Mutations in an antibody Fv against a Nif11-like leader peptide family natural product

The antibody covers a surface of the target that is part helix and part loop. A hydrophobic patch lies in the middle, with a lysine-bearing loop on one side and a largely polar, charged helix on the other. The target is a Nif11-like leader peptide family natural product, and the sequence may be one domain of it. All structures and outcomes here are computed, and none has been tested by experiment.

Target: MTTQENARKFLQRLADDDAYRAQVEKDPVGCLAEYGFKLDKAKAPARVKLPSSEEIKANIDQLSERISSTSGIYVFMV

Starting Fv: VH: QVQLVESGGGLVKPGGSLRLSCAASGFKLLLDEMTWIRQAPGQGLEWVSYIQALFSYTYYADSVKGRFTISRDNAKNSLFLQMNSLRVEDTAVYYCARIDEDTDGLVWGQGTTVTVSS VL: DIQMTQSPSSLSASVGDRVTITCRASQSISNRLNWYQQKPGKAPKLLIYAASTLQSGVPSRFSGSGSGTDFTLTISSLQPEDFATYYCQQGLDIPAVTFGQGTRLEIK

The predicted pose of the binder on its target:
């Protein structure tokens, strides 16, 4: 399973599942680890704020590509 | 074509507040890391603040922590800098910039001038 | 934070001269170094990224070199429009985007 396929699954779940969104906002490190994205706990924030479900759906291909093309969600991945 | 247009600069007394705006076009703000850079008269470039793309996590230079707040509105495709408790040393041209993932370089707006004076 | 130190702070030169400006990082940044040109009243303009790659539309008289901690911007034959201030910028530690203090290139 490719990094881009995992990123897309993560984003689709964010768009479809409000409870999961809330979980990710409280624990981005733990939730992203389930999809194979290892964040540097020392640099990652404890909490984050996500775009709306509509914004994620509308941009899911580009977001998937951005997440998978770097070693982090721009800053925090190892 | 990518464009960034800053506004909201002006003259303000020490202790006052201003809100800078940056209207983006040609790209979606949600997809890119954004930053504010300032340049005091006759001085070099100084990083001020950063906002992360997906998670909207923020970072600030020590000189502005607690006084400045970066934010964005994805629906309006706009970036903001709320500046409180302004000091004379905050006098500068403020640039909004997009961080290009491919070059690690900045795509700059035209700048907006903030003058903090009695 | 990664500190960037430029040298010299200012430089006087004549049209046609070869000019060299250097930039040193406080720790290795691989090739993740950019150069900007800034004229009065204007935003900085990207000249070179990844230490040595020319941005589209930049004249070939500009070149960059270096890796690790030591980097150089060279202008092979100075033109009147090249009198400006030049900045280096590290691209490794992005949240705290850091610049060299600048080099002002003046006409002699």
């Amino acid at each position: 399973m490719t990094t881009q396929e995992n990123a897309r699954k993560f984003l689709q779940r964010l768009a479809d599942d409000d409870a999961y969104r809330a979980q990710v906002e409280k624990d981005p490190v733990g939730c992203l680890a389930e999809y194979g994205f290892k964040l540097d706990k020392a640099k990652a924030p404890a909490r984050v704020k996500l775009p709306s479900s509509e914004e994620i759906k509308a941009n899911i291909d580009q977001l998937s590509e951005r997440i998978s093309s770097t070693s982090g969600i721009y800053v925090f991945m190892v | 074509q990518v464009q960034l247009v800053e506004s909201g600069g002006g003259l303000v007394k020490p202790g006052g507040s201003l809100r800078l705006s940056c209207a983006a076009s040609g790209f979606k703000l949600l997809l890119d890391e954004m930053t504010w850079i300032r340049q005091a008269p006759g001085q070099g470039l100084e990083w001020v603040s950063y906002i992360q793309a997906l998670f909207s996590y923020t970072y600030y230079a020590d000189s502005v922590k607690g006084r400045f707040t970066i934010s964005r509105d994805n629906a309006k495709n706009s970036l903001f800098l709320q500046m409180n408790s302004l000091r004379v040393e905050d006098t500068a041209v403020y640039y909004c910039a997009r961080i290009d993932e491919d070059t690690d370089g900045l795509v700059w707006g035209q700048g907006t001038t903030v003058t903090v004076s009695s | 934070d990664i500190q960037m130190t430029q040298s010299p702070s200012s430089l006087s030169a004549s049209v046609g001269d070869r000019v060299t400006i250097t930039c040193r990082a406080s720790q290795s940044i691989s090739n993740r170094l950019n150069w900007y040109q800034q004229k009065p009243g204007k935003a900085p303009k990207l000249l070179i990224y990844a230490a040595s790659t020319l941005q589209s539309g930049v004249p070939s008289r500009f070149s960059g070199s270096g890796s690790g901690t030591d980097f150089t911007l060279t202008i092979s034959s100075l033109q009147p429009e090249d009198f400006a201030t030049y900045y280096c910028q590290q691209g490794l530690d992005i949240p705290a985007v850091t610049f060299g203090q600048g080099t002002r290139l003046e006409i002699k």

Antibody residues carry the prefix H: (heavy chain) or L: (light chain), target residues carry none, and numbering is sequential along each chain. At the start, CDR-H2 covers the hydrophobic patch around L11, L32, V48 and L50. CDR-H1 lies along the helix from N59 to R66, and CDR-H3 meets its end. Each step mutates the current lead, initially the starting Fv, and is compared with it.

Step 1 is H:L31W, in CDR-H1, and the modelled interface deteriorates sharply. The leucine lies against Q62 and L63, and its backbone hydrogen-bonds to R66. With tryptophan the antibody cannot be placed reliably, so no new contacts are available to explain the loss.

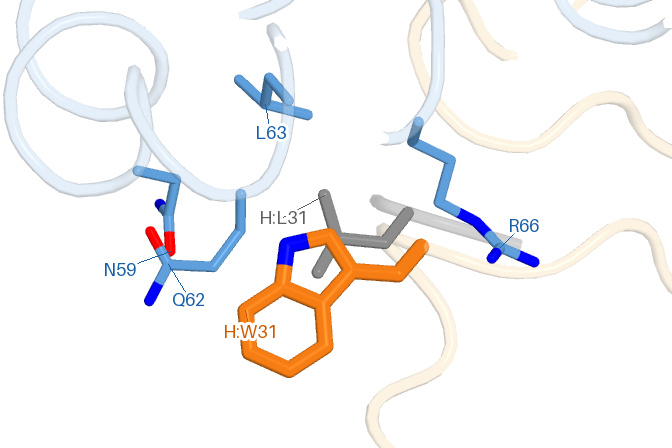
H:L31W beside N59, Q62, L63 and R66, with the old side chain in gray, the new one in orange and target residues in blue. Each close-up shows one of several predicted models, with close polar atoms joined by dashes; the text counts only contacts that most of the models share.

Step 2, H:L31E, is predicted to bind far worse. No dependable binding position emerges. Although R66 is nearby, a carboxylate is probably a poor substitute for a nonpolar side chain resting on L63.

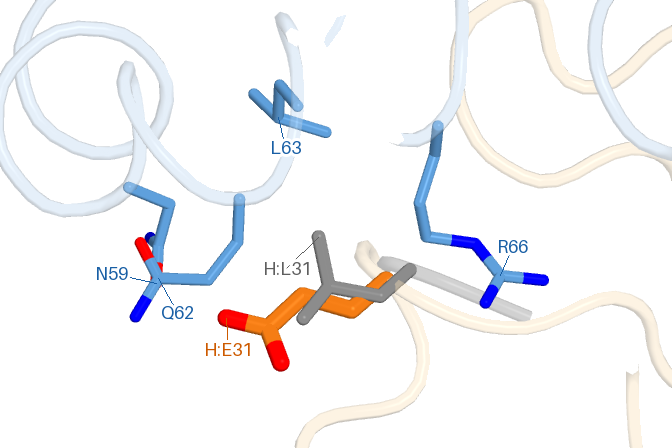
H:L31E with target residues N59, Q62, L63 and R66.

Step 3 makes H:Y50I/F55L in CDR-H2, and the modelled interface deteriorates. H:Y50 only grazes V75, a contact that isoleucine loses. H:F55 rests on L32, V48 and L50 and makes a backbone hydrogen bond with K49, whereas leucine retains only V48. A new salt bridge between L:D93 and K43 does not compensate. Poorer filling of the hydrophobic patch is a likely cause, though the two mutations are not separated.

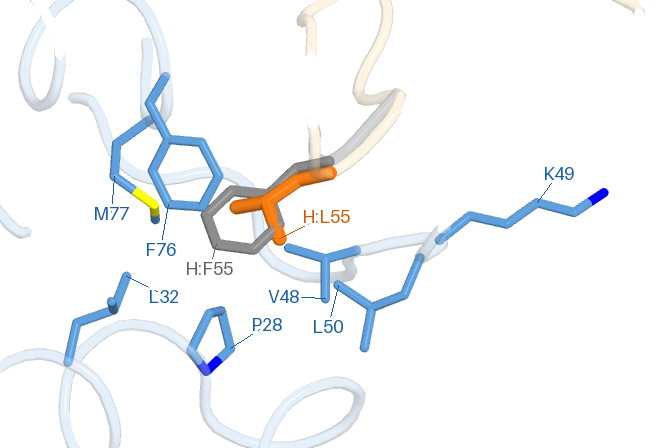
H:F55L among P28, L32, V48, K49, L50, F76 and M77.

With H:Q52Y/E101T, step 4 is predicted to bind worse. Tyrosine at H:52 lies on V75 and F76 but gives up the glutamine's hydrogen bond to the I73 backbone. In CDR-H3, threonine touches S71 and loses the glutamate's salt bridge to R66 and hydrogen bond to S69. Both sites trade polar bonds for simple packing, and either could be responsible.

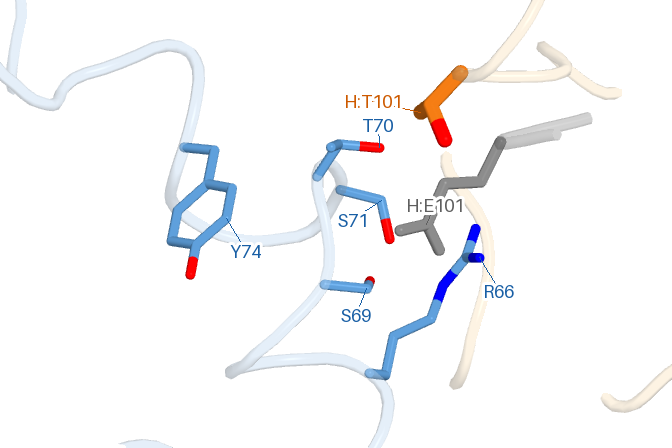
H:E101T near R66, S69, T70, S71 and Y74.

Step 5 combines H:L31A/S56R, and the modelled interface deteriorates severely. The complex no longer has a reliable arrangement. Alanine removes most of the side chain that meets Q62 and L63, while arginine brings a positive charge to a position that brushes K49. Either change could plausibly be harmful.

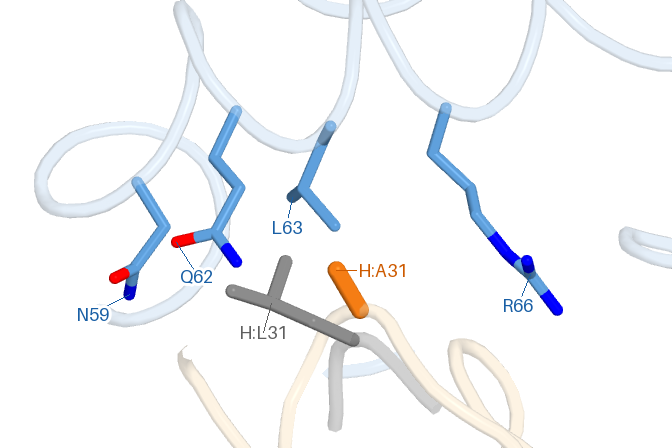
H:L31A facing N59, Q62, L63 and R66.

Step 6, H:L31F/Y57F, is predicted to bind worse. H:F31 keeps the leucine's contacts and adds N59, and H:F57 extends from P45 and F76 to L32, L39 and V48. However, the antibody shifts, H:F55 loses its backbone bond with K49, and framework residue H:N74 leaves E55. The added packing apparently does not make up for these losses.

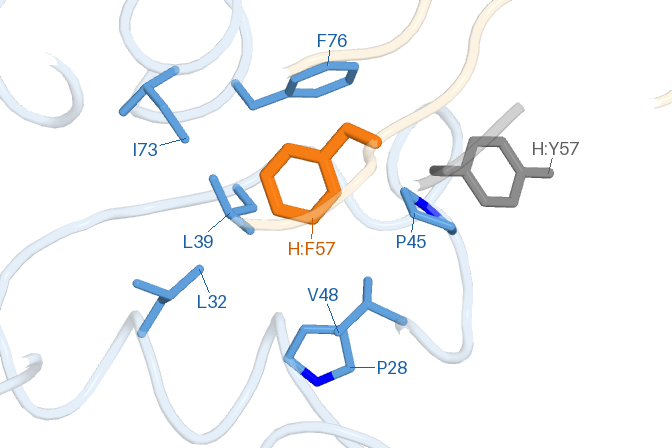
H:Y57F surrounded by P28, L32, L39, P45, V48, I73 and F76.

In step 7, H:A53L/L54F leaves the modelled interface about as good as before. H:L53 loses the alanine's marginal contact with Y74. H:F54 keeps L11 and P51 and exchanges I67 for L14, L50 and L63. The antibody shifts, and H:S56 gains a hydrogen bond to the K49 backbone. This part of the patch seems to accept a larger nonpolar side chain, but the pair brings no net gain and is not kept.

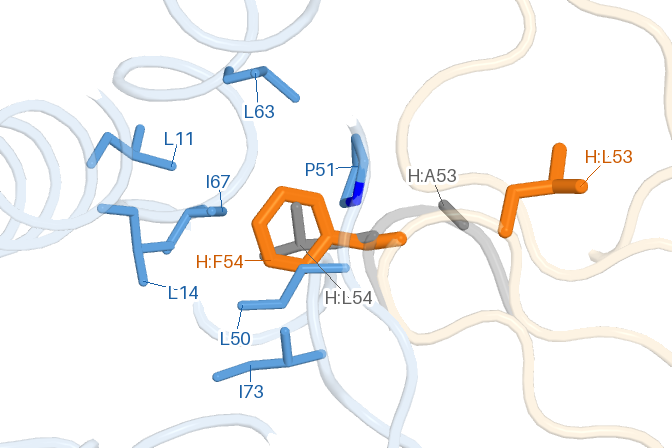
H:L54F and H:A53L with L11, L14, L50, P51, L63, I67 and I73.

Step 8 introduces H:L30W/Q52E and is predicted to bind much worse. H:L30 normally sits among P51, N59 and L63, and H:Q52 bonds to the I73 backbone. The variant has no trustworthy placement. Tryptophan may crowd the first site, and glutamate lacks the amide hydrogen donor at the second.

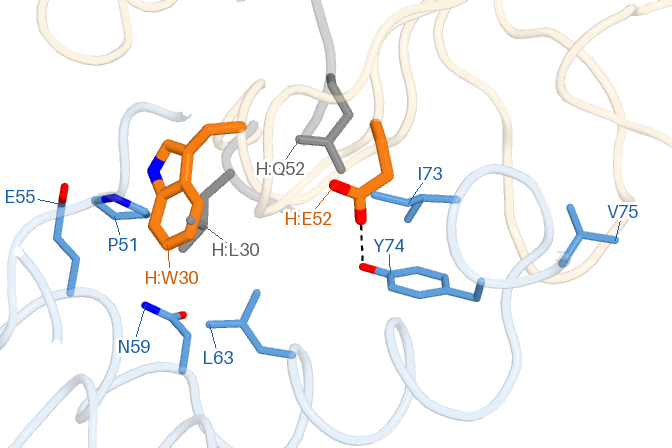
H:L30W and H:Q52E with P51, E55, N59, L63, I73, Y74 and V75.

Step 9 is H:Y57W alone, and the modelled interface is essentially unchanged in quality. The indole keeps P45 and F76, adds P28 and A44, and hydrogen-bonds to the R47 backbone, while H:E101 packs more against R66. The extra contacts do not translate into a gain, and the starting Fv remains the current lead.

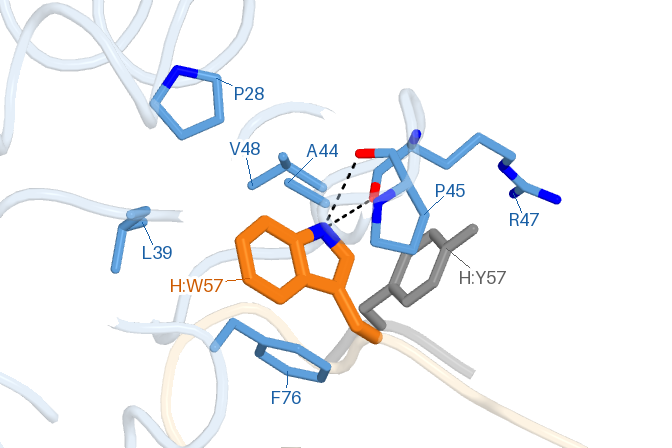
H:Y57W against P28, L39, A44, P45, R47, V48 and F76.

After H:L30N/L54Y in step 10, the modelled interface deteriorates greatly. The antibody finds no well-defined position. Both leucines touch P51, and H:L54 also meets L11 and I67. Since phenylalanine is tolerated at H:54 in step 7, the added polarity of the hydroxyl, the asparagine or both is a likelier cause than ring size.

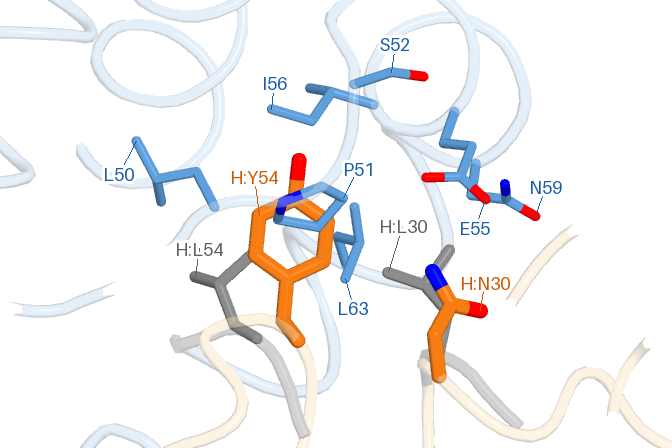
H:L54Y and H:L30N, laid onto the earlier design's pose, with L50, P51, S52, E55, I56, N59 and L63.

Step 11, H:Y57W/E101Y, is predicted to bind better and becomes the current lead. H:Y101 gives up the salt bridge to R66, but lies along E65, R66 and S69 and hydrogen-bonds to E65. H:W57 spreads over P28, A44, P45, V48, I73 and F76 and bonds to the backbones of P45 and R47. As the antibody shifts, H:Y50 meets F76 and H:S56 bonds to the K49 backbone.

Because H:Y57W alone is neutral, the gain points to H:E101Y, by itself or together with the tryptophan. A tyrosine can cover the aliphatic stems of charged side chains while still offering a hydroxyl, which may suit this end of the helix.

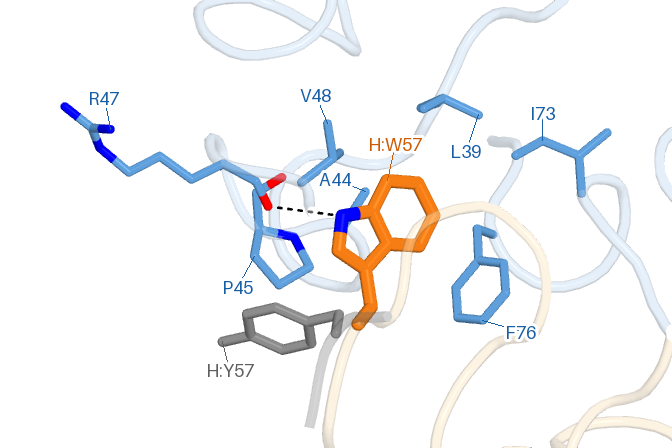
H:Y57W with L39, A44, P45, R47, V48, I73 and F76.

Step 12 makes H:L30G/Y101W, and the modelled interface deteriorates by a wide margin. Glycine loses the leucine's packing on E55, N59 and L63. Tryptophan stays on R66 and S69 but no longer packs against E65 or bonds to it. H:Y50 and H:Q52 also leave F76, and H:F55 leaves F10. Both mutations remove contacts, so their shares of the loss are unknown.

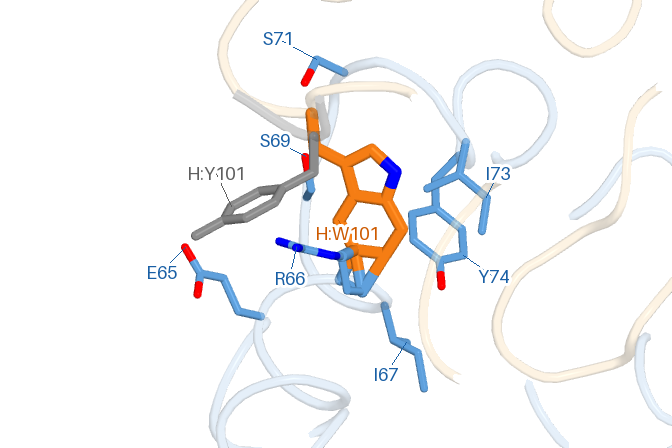
H:Y101W near E65, R66, I67, S69, S71, I73 and Y74.

With H:Y50F/F55W, step 13 is predicted to bind worse. Position H:50 loses F76. H:W55 keeps F10, L32, V48, L50 and the K49 backbone bond, and swaps I73 for F76. The antibody shifts, however, separating H:L54 from L11, H:W57 from I73 and H:Y59 from F76. The larger ring may fit only at its neighbours' expense, although the missing hydroxyl at H:50 could also matter.

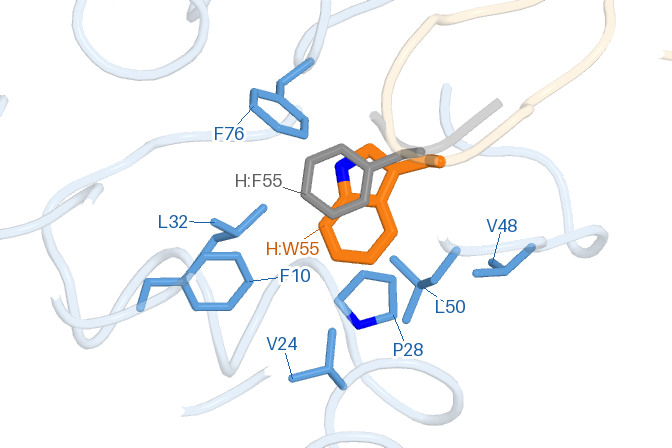
H:F55W among F10, V24, P28, L32, V48, L50 and F76.

The mutations in step 14 are H:Y50G/Y101T, and the modelled interface deteriorates. Glycine cannot reach F76, and threonine retains only R66, losing E65 and S69. H:F55 and H:W57 also leave I73, and H:Y59 no longer packs on K43. Removing the two rings probably leaves both sites underfilled.

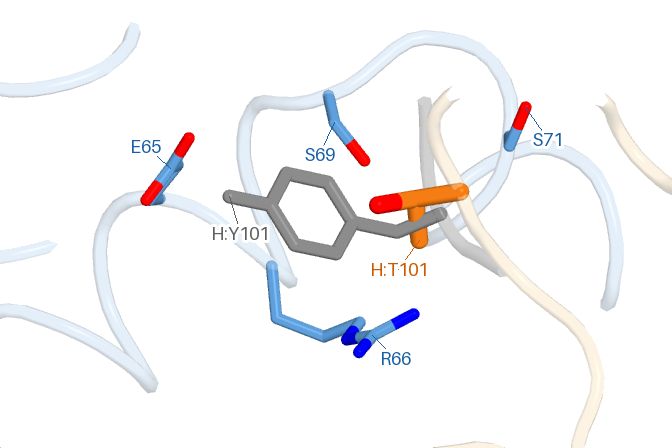
H:Y101T with E65, R66, S69 and S71.

Step 15, H:L54M/F55S, is predicted to bind far worse. In the current lead these neighbours together cover F10, L11, L32, V48, L50, P51, I67 and I73. The variant cannot be positioned with confidence. A small polar serine in place of the phenyl ring is the more drastic change, but the methionine may contribute.

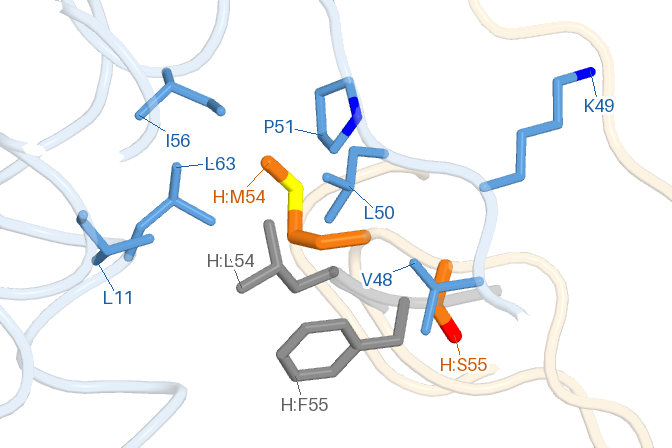
H:L54M and H:F55S, laid onto the earlier design's pose, with L11, V48, K49, L50, P51, I56 and L63.

In step 16, H:L54H/L:D93N makes the modelled interface deteriorate. Histidine touches R66 and I67 but abandons L11, L50 and P51, as might be expected of a polar ring in a nonpolar site. In CDR-L3, asparagine loses the aspartate's salt bridge to K43. H:S56 also loses its bond to K49, and a new bond from H:N74 to E55 does not offset these changes.

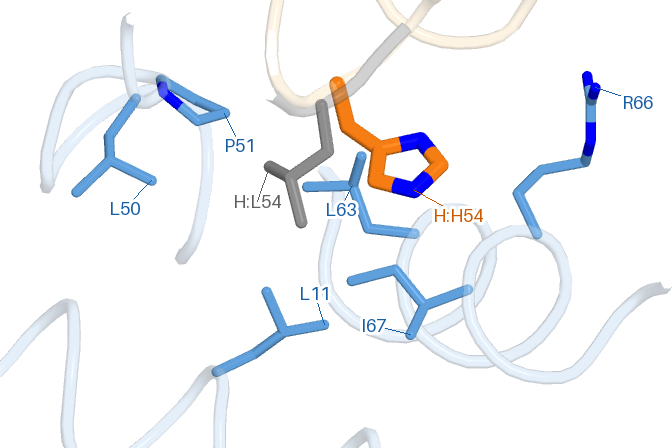
H:L54H near L11, L50, P51, L63, R66 and I67.

Step 17 is H:D102Q in CDR-H3, which is predicted to bind better and is carried forward. The aspartate has no persistent target contact, and the glutamine only skims S71. The neighbouring H:Y101 gains a backbone hydrogen bond to S71, while H:W57 loses I73. The benefit may be indirect, with the neutral side chain letting the loop settle against the target.

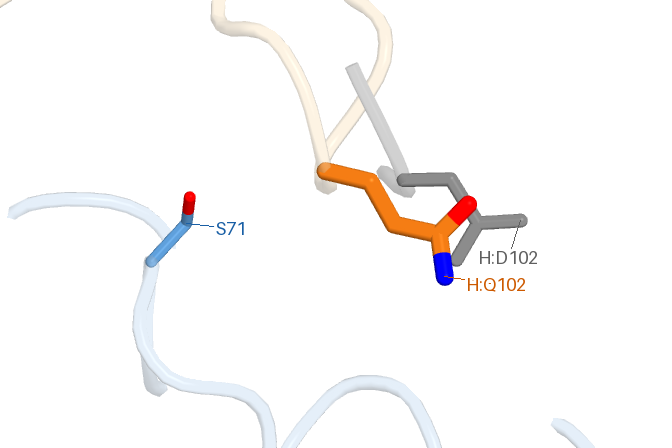
H:D102Q beside S71.

Step 18 makes H:L31W/E33D in CDR-H1, and the modelled interface improves, giving a new current lead. H:W31 keeps N59 and Q62, trades L63 for R66, and hydrogen-bonds to N59. The shorter H:D33 leaves Y74 and just reaches I73. H:L30 gains P51 and loses L63, H:K28 loses its bond to N59, and L:P95 leaves F76.

The same tryptophan is strongly unfavorable in step 1, so its effect depends on context. H:E33D, the mutations already carried forward, or both may allow it to lie along the helix, and no variant separates these possibilities.

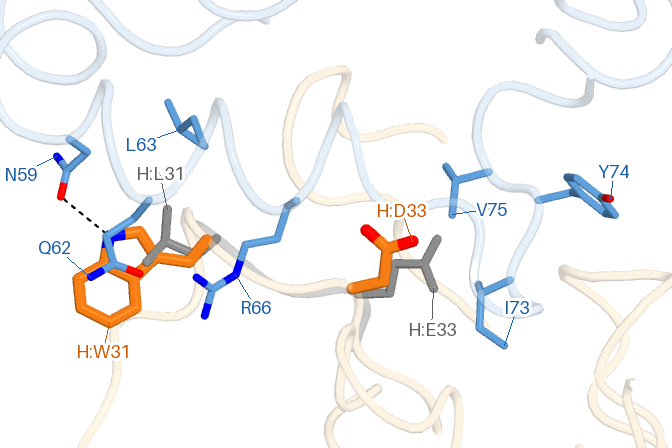
H:L31W and H:E33D with N59, Q62, L63, R66, I73, Y74 and V75.

The best design overall is this lead, which carries H:L31W/E33D/Y57W/E101Y/D102Q. Its modelled interface is confident, and it is predicted to bind far better than the starting Fv.

Final Fv: VH: QVQLVESGGGLVKPGGSLRLSCAASGFKLLWDDMTWIRQAPGQGLEWVSYIQALFSWTYYADSVKGRFTISRDNAKNSLFLQMNSLRVEDTAVYYCARIDYQTDGLVWGQGTTVTVSS VL: DIQMTQSPSSLSASVGDRVTITCRASQSISNRLNWYQQKPGKAPKLLIYAASTLQSGVPSRFSGSGSGTDFTLTISSLQPEDFATYYCQQGLDIPAVTFGQGTRLEIK

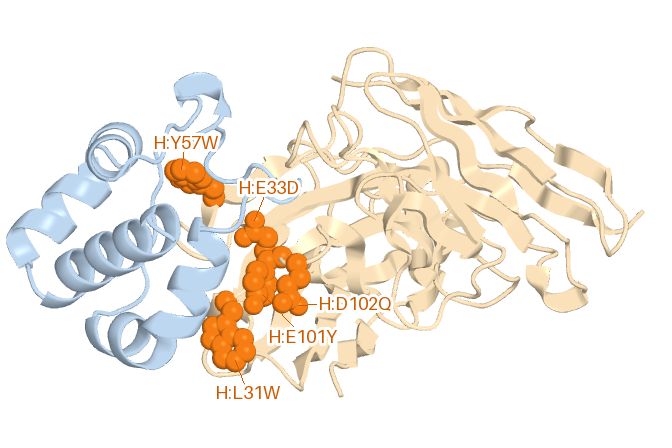
The whole final complex, with the target in pale blue, the antibody in pale orange and side chains that differ from the start as orange spheres.

The predictions favor a binder that fills the hydrophobic patch from CDR-H2. This calls for a nonpolar residue at H:54 against L11, P51 and I67, with leucine retained and phenylalanine tolerated alongside H:A53L. It also calls for phenylalanine at H:55 on L32, V48 and L50, with its backbone bonded to K49. An aromatic residue at H:57 covers P45, although tryptophan there brings no gain alone. H:S56 and H:Y59 add hydrogen bonds to the backbone of this loop, and L:D93 pairs with K43.

Along the helix, the predictions favor leucine at H:30 and aspartate at H:32, which forms a salt bridge with R66. H:31 takes leucine or, in the final combination, tryptophan. Tyrosine at H:101 combines packing with a hydrogen bond to E65, and neutral glutamine is preferred to aspartate at H:102.

The changes to avoid, on these predictions, are glutamate at H:31, polar residues at H:54 or H:55, a smaller or larger side chain at H:55, and replacement of H:L30, H:Y50 or H:Q52. Most of that evidence comes from paired mutations, so it is less certain for any single position. Extra contacts alone do not ensure a better modelled interface, particularly when neighbouring residues lose theirs.